User: The target is an amino acid-binding protein from Blautia, possibly just one domain: MFIEQLSIFLENRPGKLKGIADALKENQINIISLGLSDTTDYGIARMIVSDSARAKQVLLEKGYTAVLTPVLVVELQQEVGALSRIMDTLSAKGLNLEYMYALVTGKEGGAMVVKTSDQARTYQTLKDAGMKMFSEEELNDLKK

The starting design is a 63-residue minibinder: SLFYEYQPGMSIDEQLEEVRERREEAERRYERAEREGDDEMMFYFELALEELDYWERFLESQQ

Backbone model:
């Protein structure tokens, strides 16, 4: 159950983010969550959107470099121990976290985007641990 | 970088400190963008502040 994350390289031009968001909205693509990572010299915008393949095409036509990456979106309750539970669960299986960031949906947050070294094993590991992972349909319903 | 990713090698308290520092910087930059009428940078820093506000609340819930 993987979600296609959209990654867009900003090339140190963070002001372009508004134009990117506007272009997606003009094309009837909902932005479910948007975050930025400055893990490289180029700056990366990471998005979860309602139609990732079409979003990628729209942005490529406007001259942006955009890629799709399969990720997991995991529900984490704002309760004591939620973070340590997921981290201990991954560590016990030797799964290396590449990154994890908040899925910010405004008023109903409580999910994290998770990328590890082995996404298939991560999915099964978190499922066996009883953690809820969102489908694309469930994510689209959050934005309604 | 004003946006935040979870850092598995840091304690919750250390991550909270980093998040709070990034939020203060983002607030300063948002205010400057607002004074200058820079809508593009206001949009950028508003998103950063939303993410940092979420991270602060979440990390506090994990203490």
């Amino acid at each position: 159950m993987f979600i296609e994350q959209l990654s867009i390289f900003l090339e140190n031009r963070p002001g372009k983010l508004k134009g990117i968001a506007d272009a997606l909205k003009e094309n009837q693509i909902n932005i479910i969550s948007l975050g930025l990572s400055d893990t490289t010299d180029y700056g990366i915008a990471r998005m979860i959107v309602s139609d990732s393949a079409r979003a990628k095409q729209v942005l490529l036509e406007k001259g942006y470099t955009a890629v799709l990456t399969p990720v997991l979106v995991v529900e984490l309750q704002q309760e004591v121990g939620a973070l340590s539970r997921i981290m201990d669960t991954l560590s016990a299986k030797g799964l290396n976290l590449e990154y994890m960031y908040a899925l910010v949906t405004g008023k109903e947050g409580g999910a994290m985007v998770v990328k590890t070294s082995d996404q298939a094993r991560t999915y099964q590991t978190l499922k066996d641990a009883g953690m809820k992972m969102f489908s694309e349909e469930e994510l689209n319903d959050l934005k309604k | 970088s004003l946006f935040y990713e979870y850092q598995p090698g840091m304690s919750i308290d250390e991550q909270l400190e980093e998040v709070r520092e990034r939020r203060e910087e983002a607030e300063r930059r948002y205010e400057r963008a607002e004074r200058e009428g820079d809508d593009e940078m206001m949009f950028y820093f508003e998103l950063a502040l939303e993410e940092l506000d979420y991270w602060e609340r979440f990390l506090e819930s994990q203490q």

Where do they meet?

Advisor: The binder's opening loop runs along target strands, pairing backbones with the target's Met100. Its second helix stretches from the target's Pro14 and Leu17 to a greasy patch around Leu76, Leu83 and Met112. All structures and binding outcomes here are computed predictions, not measurements.

User: What happens with Tyr6Phe's bulkier, charged alternative, Tyr6Arg, together with Tyr54Phe?

Advisor: The binder's loop residue Tyr6 rests against the target's Leu83, Met87, Leu97 and Met100, and its helical Tyr54 against Ala102, Val104 and Met112. The variant ranks far lower, with no reliable modelled complex. Placing a charge among greasy side chains is a plausible cause, but the lost hydroxyl at 54 could also matter.

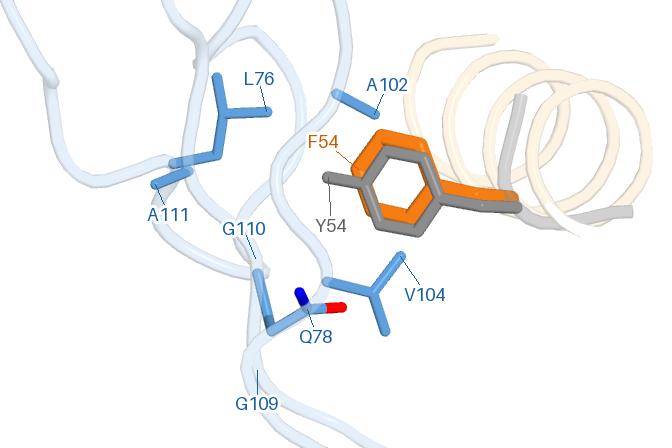
Tyr54Phe near the target's Ala102 and Val104, with the old side chain gray, the new one orange and target residues blue. Throughout, dashed lines are the polar contacts of just the one model drawn; only those that persist from model to model count as bonds in the text.

User: And Tyr6Phe with Phe58Arg?

Advisor: Besides Tyr6, this replaces a second-helix ring that touches the target's Leu76, Leu83 and Met112. The pair is predicted to be severely damaging, leaving the binder's placement uncertain. Phenylalanine keeps the ring at 6, so the arginine is the likelier culprit.

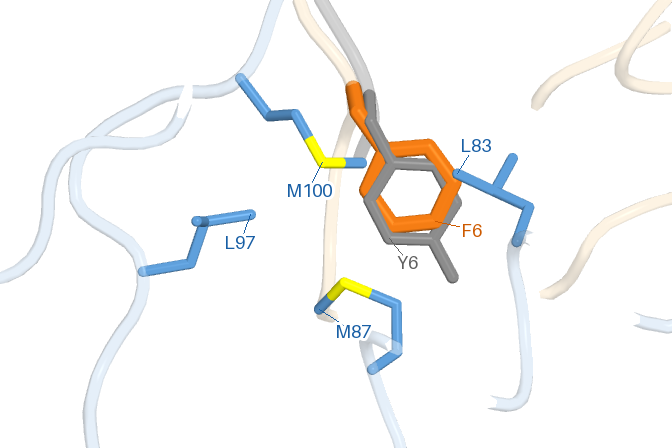
Tyr6Phe beside the target's Leu83, Met87, Leu97 and Met100.

User: What about Gln62Trp?

Advisor: Near the binder's tail, Gln62 hydrogen-bonds to the backbone of the target's Glu79, Ala82 and Leu83. By the model, this variant is far less likely to bind, and no dependable arrangement emerges. A bulky indole probably cannot reproduce the amide's bonds.

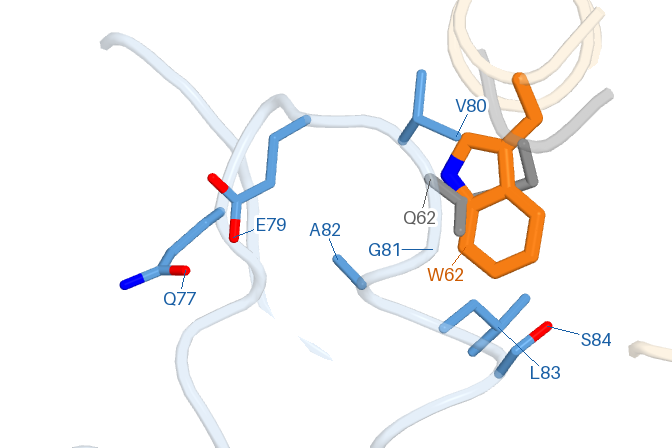
Gln62Trp with the target's Glu79, Ala82 and Leu83.

User: How does Phe58Arg fare alone?

Advisor: It removes the ring from the target's Leu76, Leu83 and Met112, and ranks far lower, without a trustworthy complex. This change is therefore enough for a large predicted loss, presumably because burying a charge there is costly.

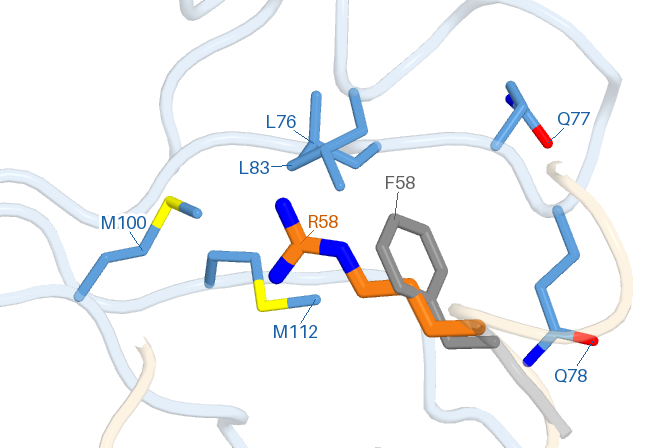
Phe58Arg, overlaid on the parent's pose, near the target's Leu76, Leu83 and Met112.

User: And Phe58Trp?

Advisor: A larger ring meets the same three target residues. It is predicted to be tolerated, ranking about level, so the parent sequence stays. Trp58 keeps those partners and adds the target's Gln77, Gln78 and Gly110. Elsewhere, the binder's Tyr54 gains a bond to the target's Gly109 backbone, while Tyr6 loses the target's Leu97. The patch seems to accept extra aromatic bulk without rewarding it.

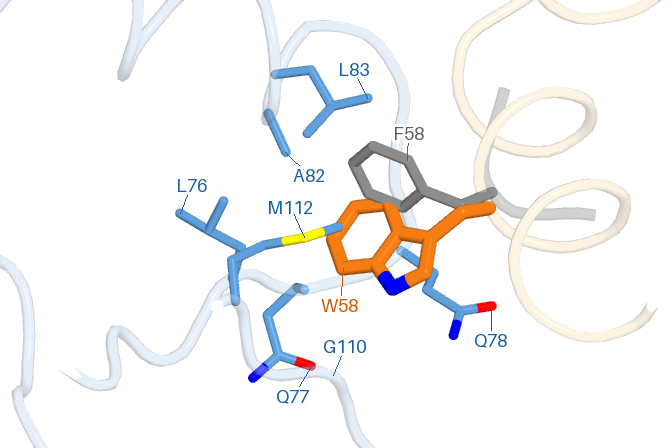
Tryptophan replacing Phe58 among the target's Leu76, Gln78, Leu83 and Met112.

User: What does Gln62Ile do?

Advisor: It swaps the amide that bonds to the target backbone for a branched hydrocarbon. The variant ranks far lower and has no convincing docked position. Isoleucine is much smaller than tryptophan, which suggests that lost hydrogen bonds matter more than size.

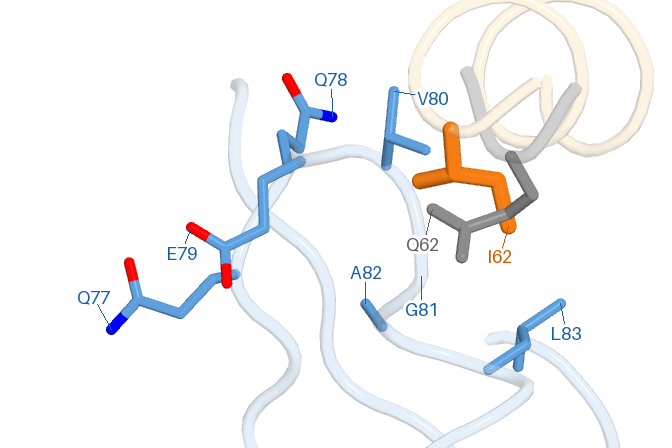
Gln62Ile near the target's Glu79, Ala82 and Leu83.

User: How about Tyr6Leu with Met41Glu?

Advisor: Tyr6 occupies the target's Leu83 and Met100 patch, and the binder's helical Met41 touches the target's Pro14. The ranking is essentially unchanged, and neither change is kept. Leu6 retains Leu83, Met100 and the backbone pairing but loses Met87 and Leu97, while Glu41 only grazes Pro14. A smaller hydrophobic residue apparently suffices at 6, at least in this pairing.

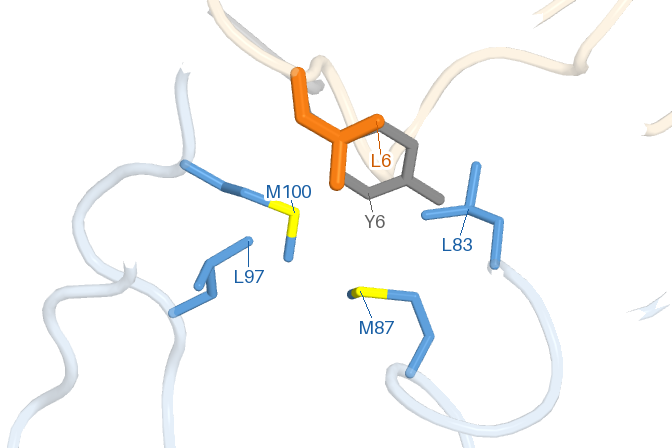
Tyr6Leu with the target's Leu83, Met87, Leu97 and Met100.

User: And Ser61His with Gln62Phe?

Advisor: The binder's Ser61 lies against the target's Gln78, next to the backbone bonds of Gln62. The model makes this variant much less likely to bind and cannot place it reliably. That fits the other losses of the amide at 62, though the histidine's share is unknown.

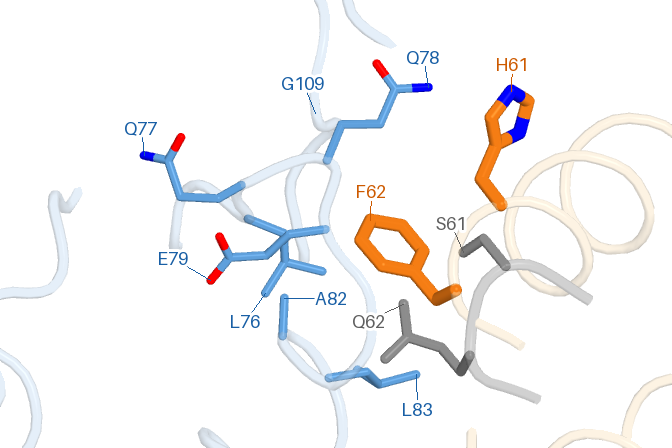
Ser61His and Gln62Phe near the target's Gln78, Glu79 and Leu83.

User: What about Tyr6Phe with Glu51Gln?

Advisor: Tyr6 has its hydrophobic partners, while the binder's helical Glu51 only brushes the target's Gly35, Leu36, Tyr101 and Val104. The pair is predicted to be advantageous and becomes the parent sequence. Phe6 preserves tyrosine's contacts, and Gln51 settles against Val104. The binder's Phe3, Glu40 and Tyr44 gain the target's Leu34, Lys18 and Leu17, respectively. Shedding a hydroxyl and a charge may suit these largely nonpolar surroundings, but neither change can be credited separately.

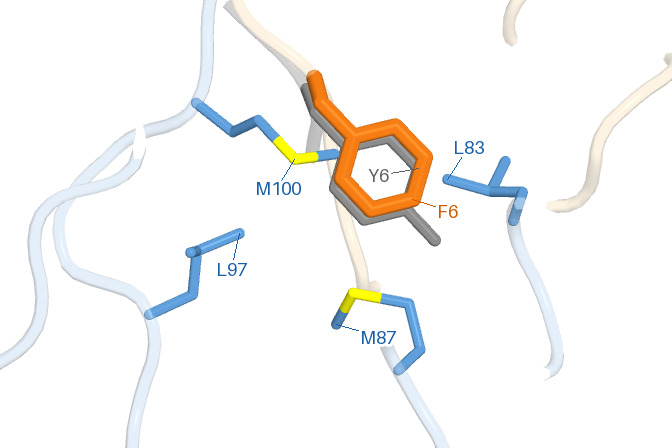
Tyr6Phe among the target's Leu83, Met87, Leu97 and Met100.

User: How do Phe3Leu and Glu5Met fare?

Advisor: In the binder's loop, Phe3 covers the target's Leu34, Gly35 and Leu36, and Glu5 forms a salt bridge with the target's Arg46. This variant ranks lower. Leu3 touches Leu36 and Ser37, while Met5 turns to Tyr99 and Tyr101. These contacts seemingly fail to make up for the ring, the salt bridge or both.

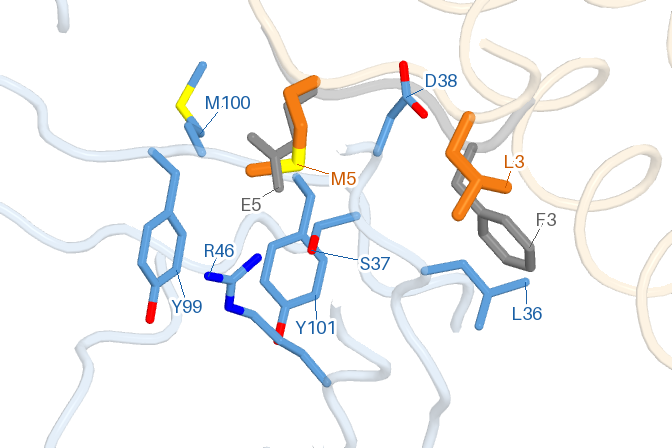
Phe3Leu and Glu5Met near the target's Leu36, Arg46, Tyr99 and Tyr101.

User: And Glu21Arg?

Advisor: The binder's Glu21 sits in its first helix, without lasting target contact. By the model, the variant is more likely to bind, and it becomes the parent sequence. Arg21 also stays clear of the target. The binder's Pro8 gains the target's Met87 and Phe3 loses the target's Leu34, which hardly explains the result. Reducing the binder's negative charge might help.

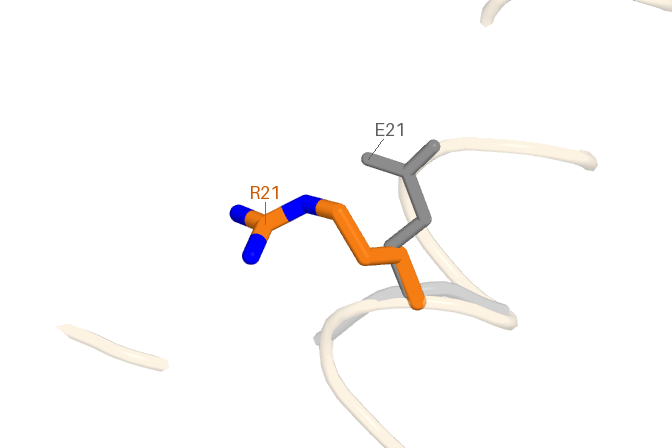
Glu21Arg, with no target residue close enough to draw.

User: What about Glu40Gly with Leu59Lys?

Advisor: At opposite ends of the binder's second helix, Glu40 touches the target's Gly15 and Leu59 skims the target's Leu83. Together the changes are predicted to be very damaging, with no credible complex. Glycine could loosen the helix, or lysine could disturb the greasy patch nearby.

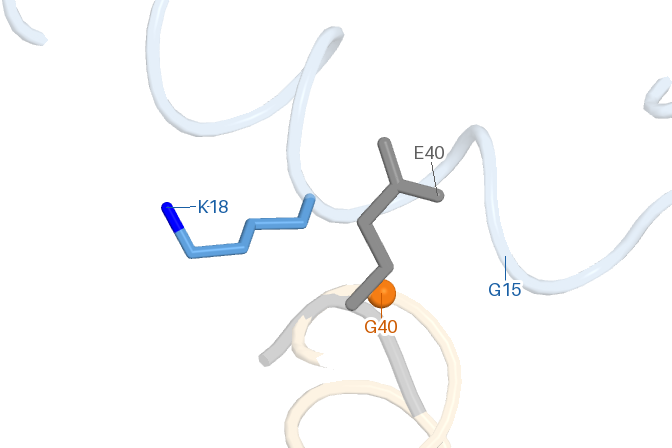
Glu40Gly near the target's Gly15 and Lys18.

User: And Phe3Met with Glu5Gln?

Advisor: Phe3 now lies on the target's Gly35 and Leu36, while Glu5 bonds to the target's Ser37 and pairs with Arg46. The variant ranks lower than the parent sequence. Met3 keeps only Leu36. Gln5 hydrogen-bonds to Ser37 and Arg46 and touches Tyr99, but cannot form a salt bridge. Again the ring and charge go together, so either loss may be responsible.

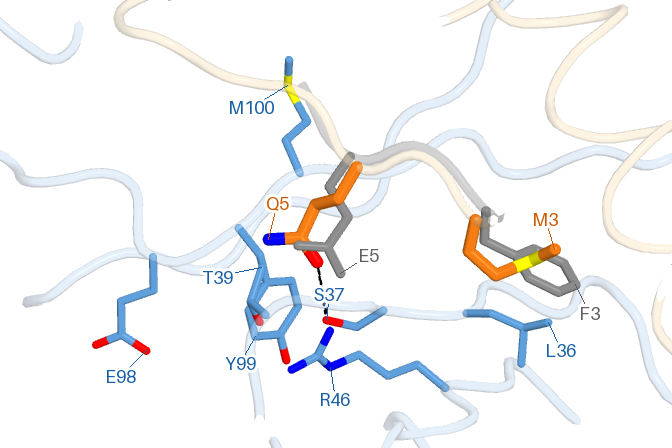
Phe3Met and Glu5Gln with the target's Leu36, Ser37, Arg46 and Tyr99.

User: What does Tyr44Ala do?

Advisor: From the binder's second helix, Tyr44 spans the target's Pro14, Leu17 and Leu36. The change is predicted to be damaging. Ala44 reaches only Pro14, and the binder's Ser1 loses hydrogen bonds to the target's Leu36 and Asp38. A methyl group is probably too short to cover the two leucines.

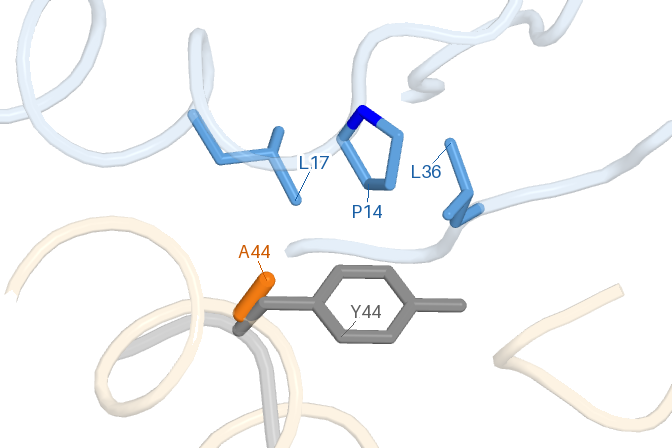
Tyr44Ala beside the target's Pro14, Leu17 and Leu36.

User: And Leu2Gln?

Advisor: The binder's loop residue Leu2 has no persistent target partner. The model finds this variant less likely to bind. Gln2 has none either, but the binder's Ser1, Pro8 and Tyr44 lose contact or bonding with the target's Leu36, Met87 and Leu17, respectively, while Phe3 regains the target's Leu34. Leucine may help position the loop, though the contacts leave the cause unclear.

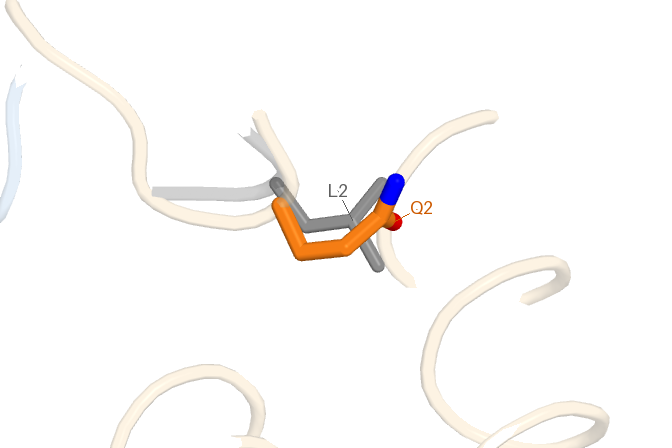
Leu2Gln, with no target residue near enough to show.

User: How about Glu25Ile with Met41Glu?

Advisor: The binder's first-helix Glu25 makes no regular target contact, and Met41 touches the target's Pro14. This variant ranks higher and becomes the parent sequence. Neither new residue holds a target contact. Nearby, the binder's Asp39, Glu40 and Phe43 gain the target's Lys18, Lys16 and Leu34, respectively, while Glu40 leaves the target's Gly15 and Tyr44 leaves Pro14. The helix may sit slightly differently. Met41Glu also appeared in a neutral pair, so which change helps remains unresolved.

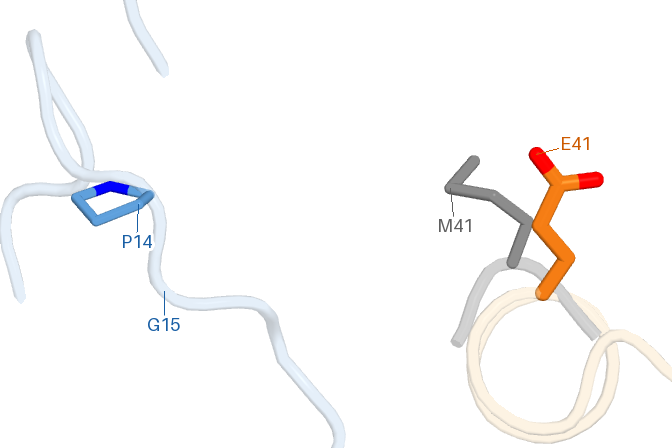
Met41Glu near the target's Pro14 and Gly15.

User: Which design is best overall?

Advisor: This last one ranks far higher than the start and has a confidently predicted interface. It carries Tyr6Phe, Glu21Arg, Glu25Ile, Met41Glu and Glu51Gln: SLFYEFQPGMSIDEQLEEVRRRREIAERRYERAEREGDDEEMFYFELALEQLDYWERFLESQQ

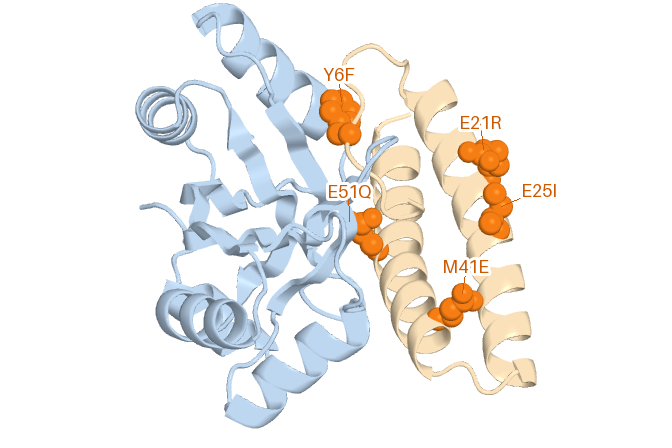
The final complex, with the target pale blue, the binder pale orange and side chains that differ from the start as orange spheres.

User: What does this target want from a binder?

Advisor: The predictions favor hydrophobic side chains around the target's Leu83, with phenylalanine or tryptophan at binder position 58 and a nonpolar residue such as phenylalanine at 6. They favor glutamine at 62 for bonding to the target backbone, and a large side chain like tyrosine at 44 over the target's Leu17 and Leu36. The binder's Phe3 and Glu5 are best kept together, facing the target's Leu36 and Arg46. Its Phe43, Tyr54 and Trp55 add aromatic contacts, although none was changed alone.

The predictions disfavor arginine at 58, hydrophobic replacements at 62, alanine at 44, and the pairs Tyr6Arg with Tyr54Phe and Glu40Gly with Leu59Lys. Binder positions outside the interface count too, with leucine preferred to glutamine at 2 and arginine to glutamate at 21.